# Mutating a minibinder against a MobA-like NTP transferase domain protein

Target sequence: MTTEICALILAAGEGTRMRPATLTTPKPLLPVGGVPLLDRAFALVGGLDTAVNAFHLADQIVAHVGDRAHVEVEKELLGSSGSVGNLRGWIDGRAVLVLNGDAYLHGGDLSVLFDGWGGETVRMLGVPAGDEPYRFGRHVFAGASLLPWRVAGNLEPVMSHLVLTAWRPAEAAGTLEIREFAGTYVDCGTPADYATANALAGRPAIGRAG

Starting binder sequence: MRRRRLSRSFRKIRRRLEEKFPDNGEYVERVLENIIKQFGETDDDDDDFDIDDDDIEYIVDEIAN

A model of the two together, with the target as the first chain:
């Protein structure tokens, strides 16, 4: 049985910890290694039918995306879960890969989320937790999750977050799968993280996956 | 007249949002109200639903991004 999958790239955030740069440029349009983070996200989702949400400086996101995806301009911030709920009509019964538009994934791709997936579980891309305070078992979230329609179709278009509406409920029910990312993940949330991502982008990736 | 008590978890979320958005108290209140709605209202019993501190950090970081 083949489950049809679409993608949602989350690009609506205000990027407050990257100010002043994000006062005039949406964070997903900031370059890492000379390539806008949003274009890196498009490379990761590959040929999936794709939506991008937008709020902060939405006109720049709309112009940059062009014909590559459906752009949903939100009237208020909805959070990761609310953005899925707002797009239920566009998702239209498909599973949805939700990818943070500010995630830098170096040296790998998202195939581990799809390989051997039966279509019923929630899958979350993870990296080893180390000393990180936020975790699922021995892993922390690495920027992407895969939601079956039975989960995505029940999310409401109100400010809400997938950690509470999808990930923890699936964990409690024994229906969350963690899929380890082979490379390095950087959440590009601060100038220090952004500098780390750019330093990584200057190094050869193992396997040269993009 | 008494203000509605927030649960311990929601008070932590409010504090962290205020740290991330120090000049936008109306936005913080709107965001917090919507988060509370997601969990449904309780009859002023703040022990009905607690959010793990690690999940609070994730939520606040997601909003601040």

The target was a MobA-like NTP transferase domain-containing protein from Micromonosporaceae, possibly a single domain of it. Its site combined a largely nonpolar surface (M159, H161, V163, L164) beside R168, a patch around Y134, and a polar region including G13 to R17, K27, S80 and D102. The 65-residue binder met it mainly through helix 2, helix 3 and the C terminus.

All structures and outcomes here were computed, with each verdict resting on a predicted complex's interface score rather than an experiment. Each variant was compared with the parent, the best design up to that point, and its mutations were carried forward only if it was superior.

## 1. V31→T and N34→Y

Binder residues V31 and N34, in helix 2, both rested against target M159. Predicted binding was far weaker after the mutations, and the binder could not be placed reliably. A more polar threonine or a bulky tyrosine may have disturbed the fit around the methionine, but their effects could not be separated.

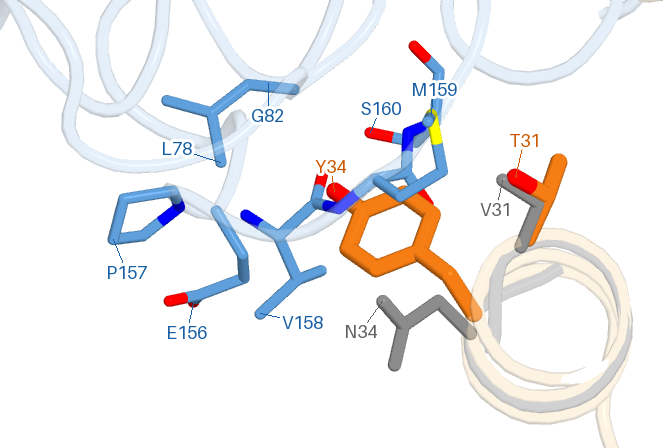
V31→T and N34→Y laid onto the parent's pose near target V158, M159 and S160, with old side chains gray, new ones orange and target residues blue. These views use one predicted model apiece and draw its polar contacts as dashes; the text goes by what most predictions agree on, which may be fewer bonds.

## 2. V31→T and D54→A

V31 again started against target M159, while D54 in helix 3 lay on target P133 and Y134. The score was essentially unchanged. T31 only grazed the methionine, and A54 kept both of the aspartate's partners, suggesting that this contact needed no carboxylate. The tolerance of T31 also pointed to Y34 as the likelier problem in variant 1.

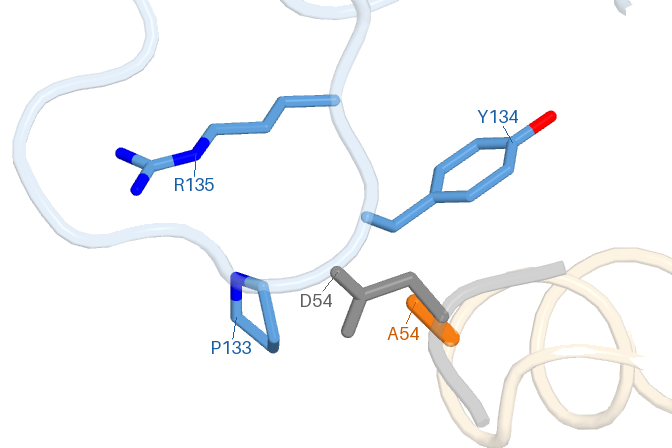
D54→A beside target P133, Y134 and R135.

## 3. R3→Q and N65→S

The binder's R3 had no lasting contact, whereas its terminal N65 hydrogen-bonded to target K27 and D102 and, backbone to backbone, to G15. Predicted binding stayed about level. S65 retained only the G15 bond, so the other bonds appeared dispensable here.

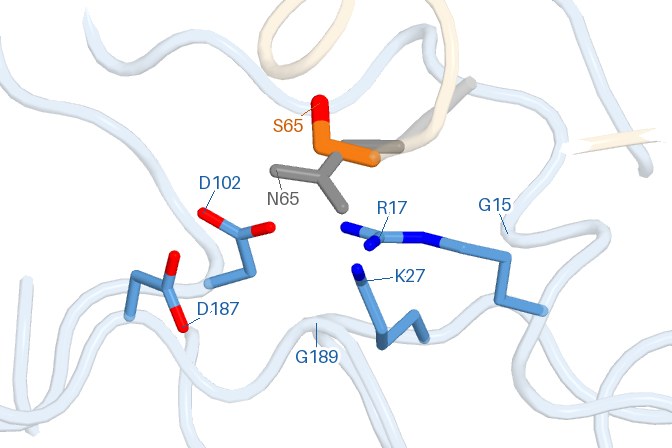
N65→S among target G15, K27 and D102.

## 4. N34→Y and D48→T

N34 sat against target M159, and D48, in a binder loop, had no regular partner. This variant was inferior by the score, and its pose was uncertain. Two setbacks sharing Y34 suggested that the ring fitted poorly there, although it was never tested alone.

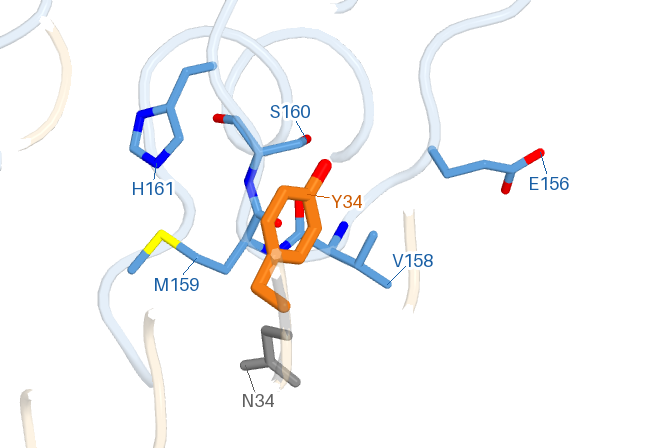
N34→Y laid onto the parent's pose near target V158, M159 and S160.

## 5. Q38→Y and I59→F

Q38 in helix 2 touched target T165, and I59 in helix 3 nestled among target H161, V163 and L164. The pair made predicted binding much weaker, leaving no trustworthy pose. Aromatic rings may have crowded this surface, with either or both responsible.

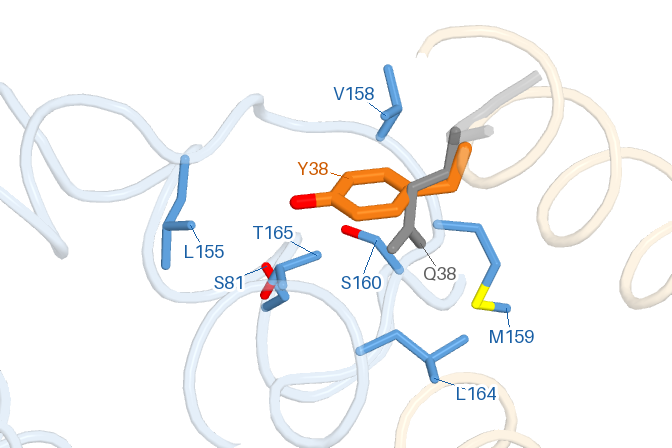
Q38→Y laid onto the parent's pose near target S160, L164 and T165.

## 6. F21→L and A64→I

F21, in a binder loop, brushed target E14, while A64 made backbone hydrogen bonds with target T16. The variant was superior by the score and became the parent.

I64 kept those bonds and added packing against target R17, while L21 lightly touched T16. Binder N24 gained a hydrogen bond to target R19, and binder Y27 settled against target E14 and T16, though V31 left target M159. Isoleucine can cover the nonpolar stem of an arginine, a plausible benefit, but the credit belonged to the pair.

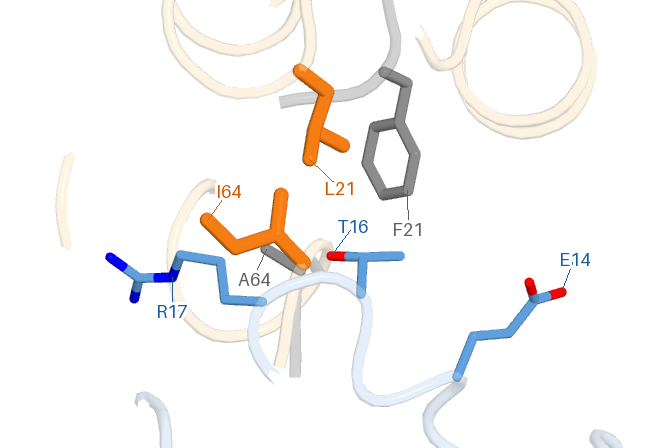
F21→L and A64→I near target E14, T16 and R17.

## 7. I35→L and Y58→G

I35 in helix 2 leaned on target M159, and Y58 in helix 3 lay among target Y134, F141, V163 and W167. Predicted binding became far weaker, and no dependable pose emerged. Removing the ring while reshaping a helix 2 contact may have loosened both helices' hold, but neither mutation could be blamed individually.

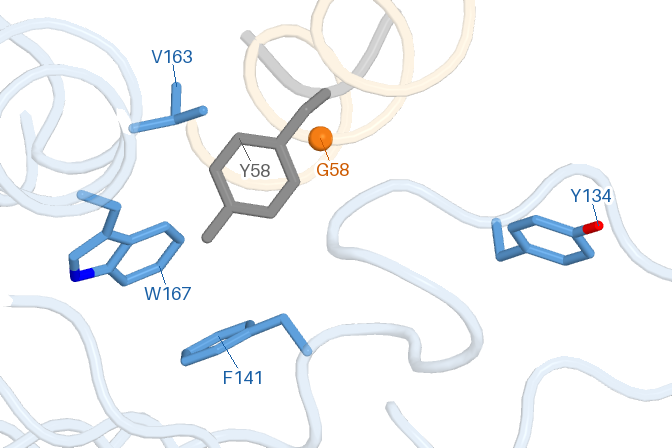
Y58→G beside target Y134, F141, V163 and W167.

## 8. Q38→R and E62→H

In this parent, Q38 touched target S160, while E62 both contacted and hydrogen-bonded to target S80 and H161. By the score, the variant was greatly inferior. The binder shifted, with H62 bonding to target D187 instead and R38 skimming target L164, T165 and P169. Histidine probably could not replace a carboxylate that accepted hydrogen bonds from both backbone and side chains, though R38 may also have contributed.

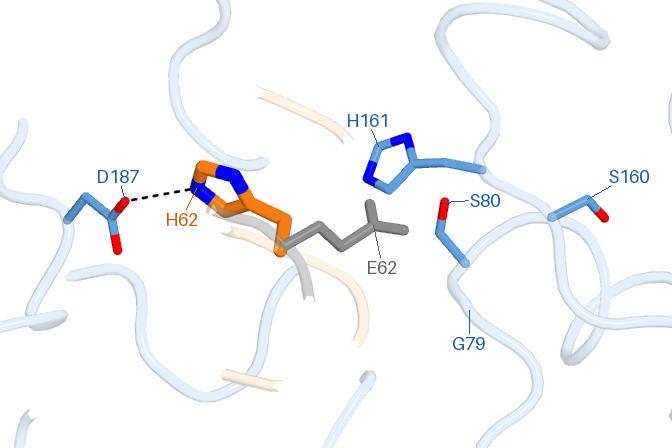
E62→H with target S80, H161 and D187.

## 9. D54→A and N65→S

D54 lay against target P133 and Y134, and N65 now bonded to target G15, K27 and D187. Predicted binding was stronger, and both mutations were carried forward.

A54 stayed on target Y134, and S65 kept the backbone bond to G15. Binder D55 gained contact with target L164, while N24 lost its bond to target R19. These contacts did not clearly explain the gain. Both mutations had appeared in neutral variants, so their value seemingly depended on each other or on the changed parent.

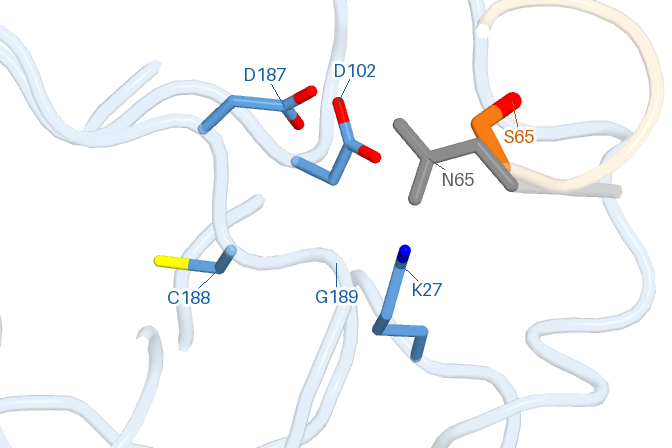
N65→S near target K27, D102 and D187.

## 10. I59→H and D61→L

I59 fitted against target H161, V163 and L164, whereas D61 only just reached target Y134. The result was roughly a tie. H59 preserved that packing, added target S160 and bonded to the backbone of H161, while L61 found no stable partner. The pose moved, with binder R30 switching its salt bridge from target E14 to E76. Gains and losses may have cancelled.

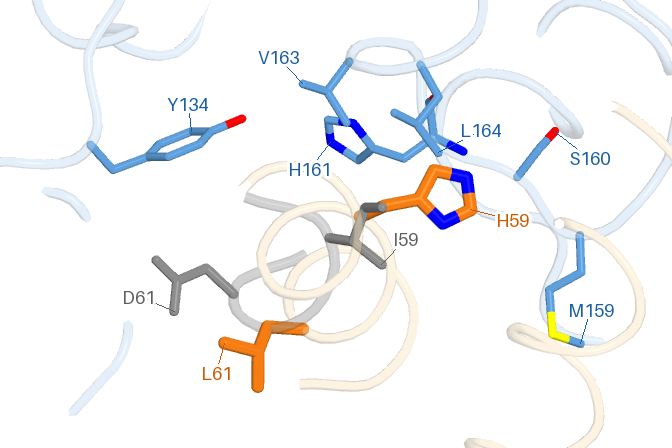
I59→H and D61→L with target Y134, H161, V163 and L164.

## 11. R30→P and Y58→W

R30 in helix 2 formed a salt bridge with target E14. Y58 contacted target Y134, F136, F141 and V163, bonding to the backbones of Y134 and F141. The mutations left predicted binding much weaker. P30 made no lasting contact, and W58 occupied the aromatic patch without those hydrogen bonds. Proline removes the charge and tends to disrupt helices, making it a likely but unproven cause.

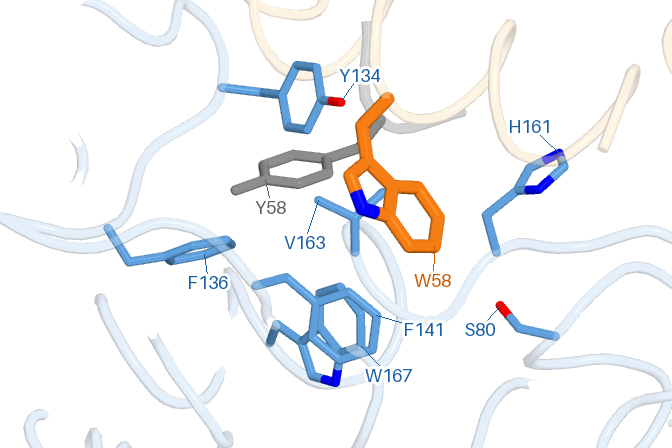
Y58→W among target Y134, F136, F141, V163 and W167.

## 12. Y27→H and E57→Y

Y27 in helix 2 rested on target E14 and T16, and E57 in helix 3 on target Y134. The variant scored as inferior. H27 kept only T16, while Y57 held the same partner as before. Binder D61 gained a salt bridge to target R17, but R30 lost its bridge, and binder I35 and I51 left target M159 and L164, respectively. Those scattered losses may explain the decline.

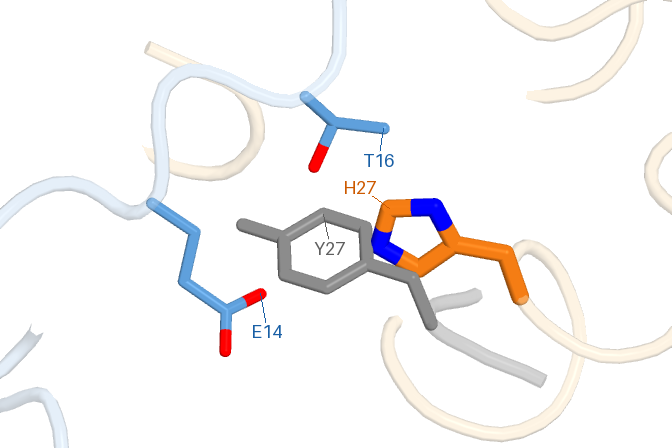
Y27→H beside target E14 and T16.

## 13. A54→G and I64→P

At opposite ends of helix 3, A54 touched target Y134 and I64 touched target R17. Far weaker predicted binding followed. In a shifted pose, G54 scarcely reached the tyrosine, and P64 made backbone bonds with target G15 and T16 but lost the arginine contact. Reduced packing and a less stable helix were both plausible causes.

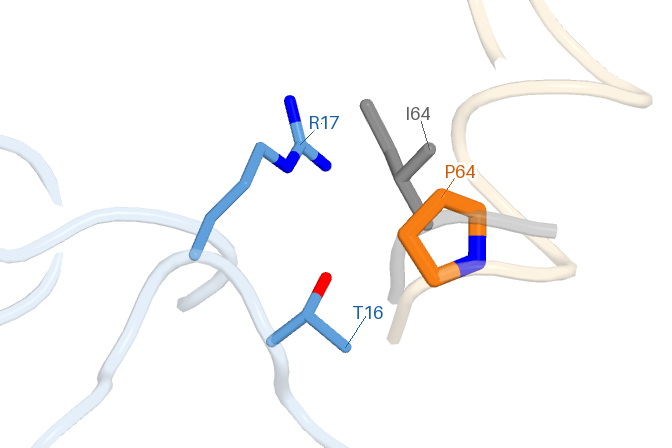
I64→P beside target T16 and R17.

## 14. D55→E and D61→L

D55 in helix 3 formed a salt bridge with target R168 and also lay against V163 and L164; D61 grazed target Y134. Predicted binding was weaker. E55 kept the bridge but lost target V163, and L61 brushed target R17. Because L61 had been tolerated in variant 10, the longer acid was the likelier cause, suggesting that reach mattered as well as charge.

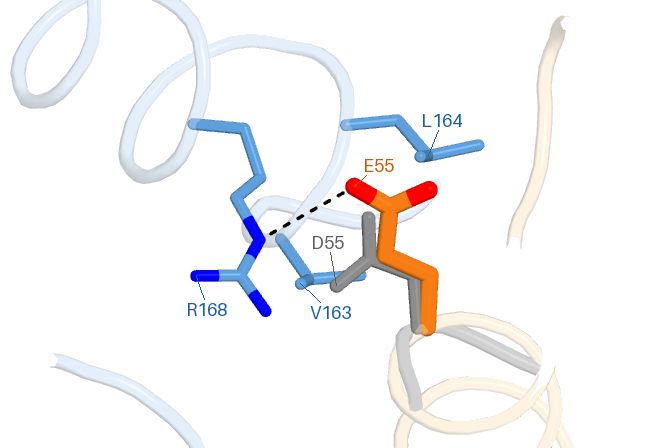
D55→E with target V163, L164 and R168.

## 15. Y27→V and R30→W

Y27 contacted target E14 and T16, and R30 paired with the charge of that same glutamate. This variant proved far inferior by the score. V27 hardly met target T16, W30 had no steady partner, and binder I35 lost target M159. As in variant 11, replacing R30 accompanied a large drop, hinting that its salt bridge mattered.

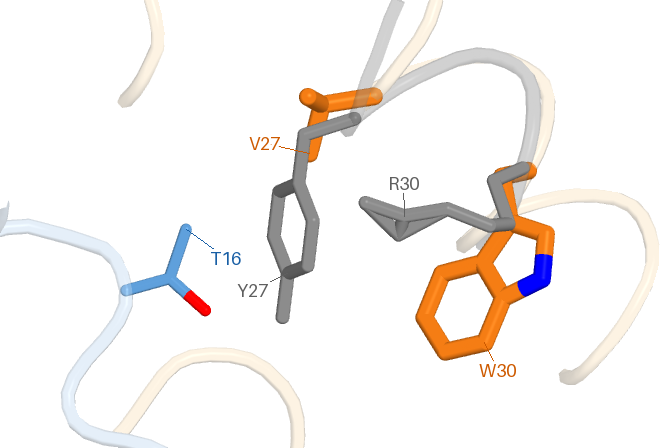
Y27→V and R30→W near target T16, with the parent laid onto the new pose.

## 16. N24→D and Y58→G

N24, in a binder loop, lightly touched target R19, while Y58 filled the patch around target Y134 and F141. Predicted binding hardly changed. G58 gave up nearly all contact, but D24 formed a salt bridge with target R19, and binder K37 formed another with target E76. Either these compensated, or the ring mattered less than its many contacts implied.

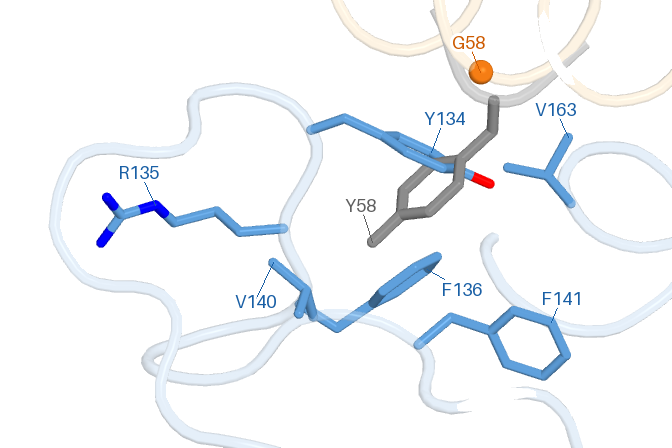
Y58→G near target Y134, F136, F141 and V163.

## 17. D55→I and D61→F

D55 bridged to target R168 beside V163 and L164, and D61 made glancing contact with target Y134. The variant was much inferior by the score and could not be positioned with confidence. Leaving the arginine without its acidic partner was a reasonable explanation, although F61 could have shared the blame.

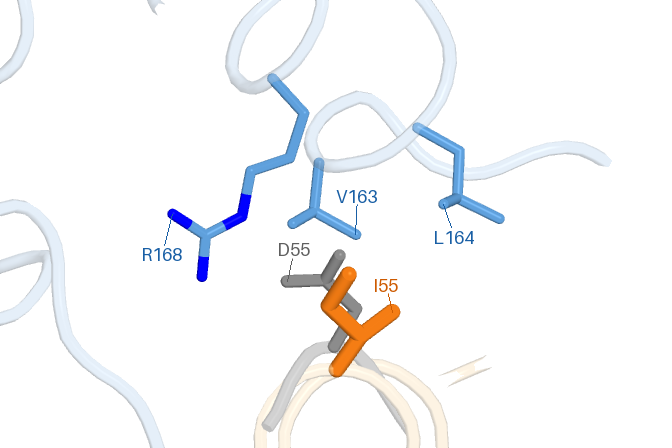
D55→I with target V163, L164 and R168.

## 18. Y27→L and Y58→G

Y27 lay on target E14 and T16, and Y58 on target Y134, F136, F141 and V163. Predicted binding was stronger, making this variant the parent.

The new residues touched little: L27 grazed target M159 and G58 grazed Y134. The pose shifted, however, and binder R30 traded target E14 for a salt bridge with E76 and a hydrogen bond to the L77 backbone. Binder I35 left target M159, and binder F39 left target L164. Removing both rings may have let the helices settle more favorably, an effect attributable to neither mutation alone.

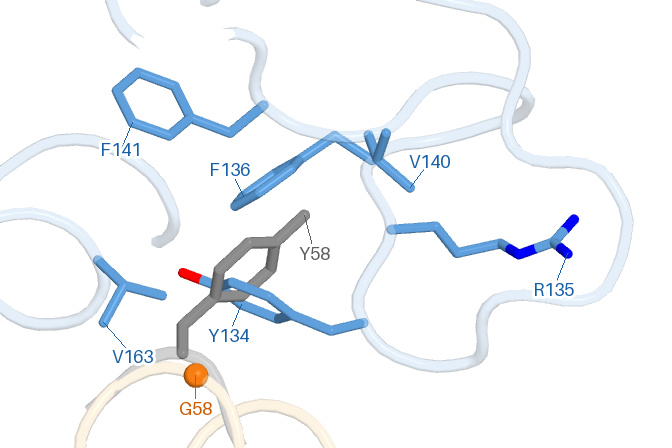
Y58→G with target Y134, R135, F136 and F141.

## What the target wants from a binder

Variant 18 was the best design overall, far superior to the start by the score and with a confidently predicted interface. It carried F21→L, Y27→L, D54→A, Y58→G, A64→I and N65→S.

Final binder sequence: MRRRRLSRSFRKIRRRLEEKLPDNGELVERVLENIIKQFGETDDDDDDFDIDDADIEGIVDEIIS

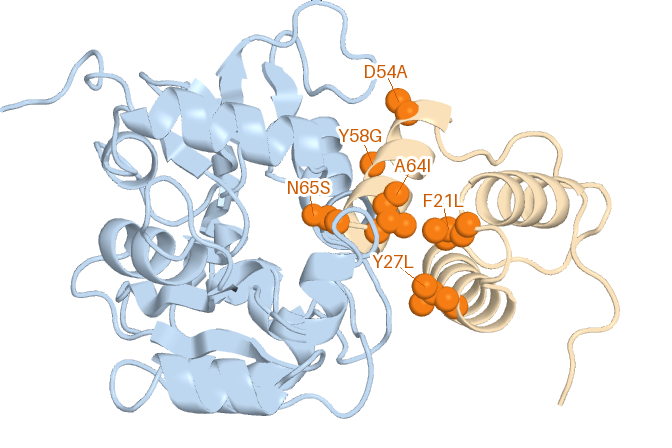
The final complex, with the target pale blue, the binder pale orange and side chains that differ from the start as orange spheres.

The predictions favored a nonpolar center built from medium-sized side chains. Binder V31, I35, I51, I59 and I63 covered target M159, H161, V163 and L164, while binder N34 and Q38 hydrogen-bonded to the backbone there. Around this center, they favored an arginine at binder position 30 for target E76, a short acid at 55 for target R168, and a glutamate at 62 for target S80 and H161.

At the C terminus, the preferred design paired its backbone with target G15 to R17, laid I64 against target R17, and bonded S65 to target K27 and D102. Alanine sufficed at binder position 54. The tyrosines at 27 and 58 could be replaced together by leucine and glycine, although G58 fared very differently with other partners.

The predictions disfavored variants with large aromatics at 34 or at 38 and 59 together, prolines in the contacting helices, or replacements for R30, D55 or E62. Since mutations always came in pairs, each of these positional preferences remains an inference.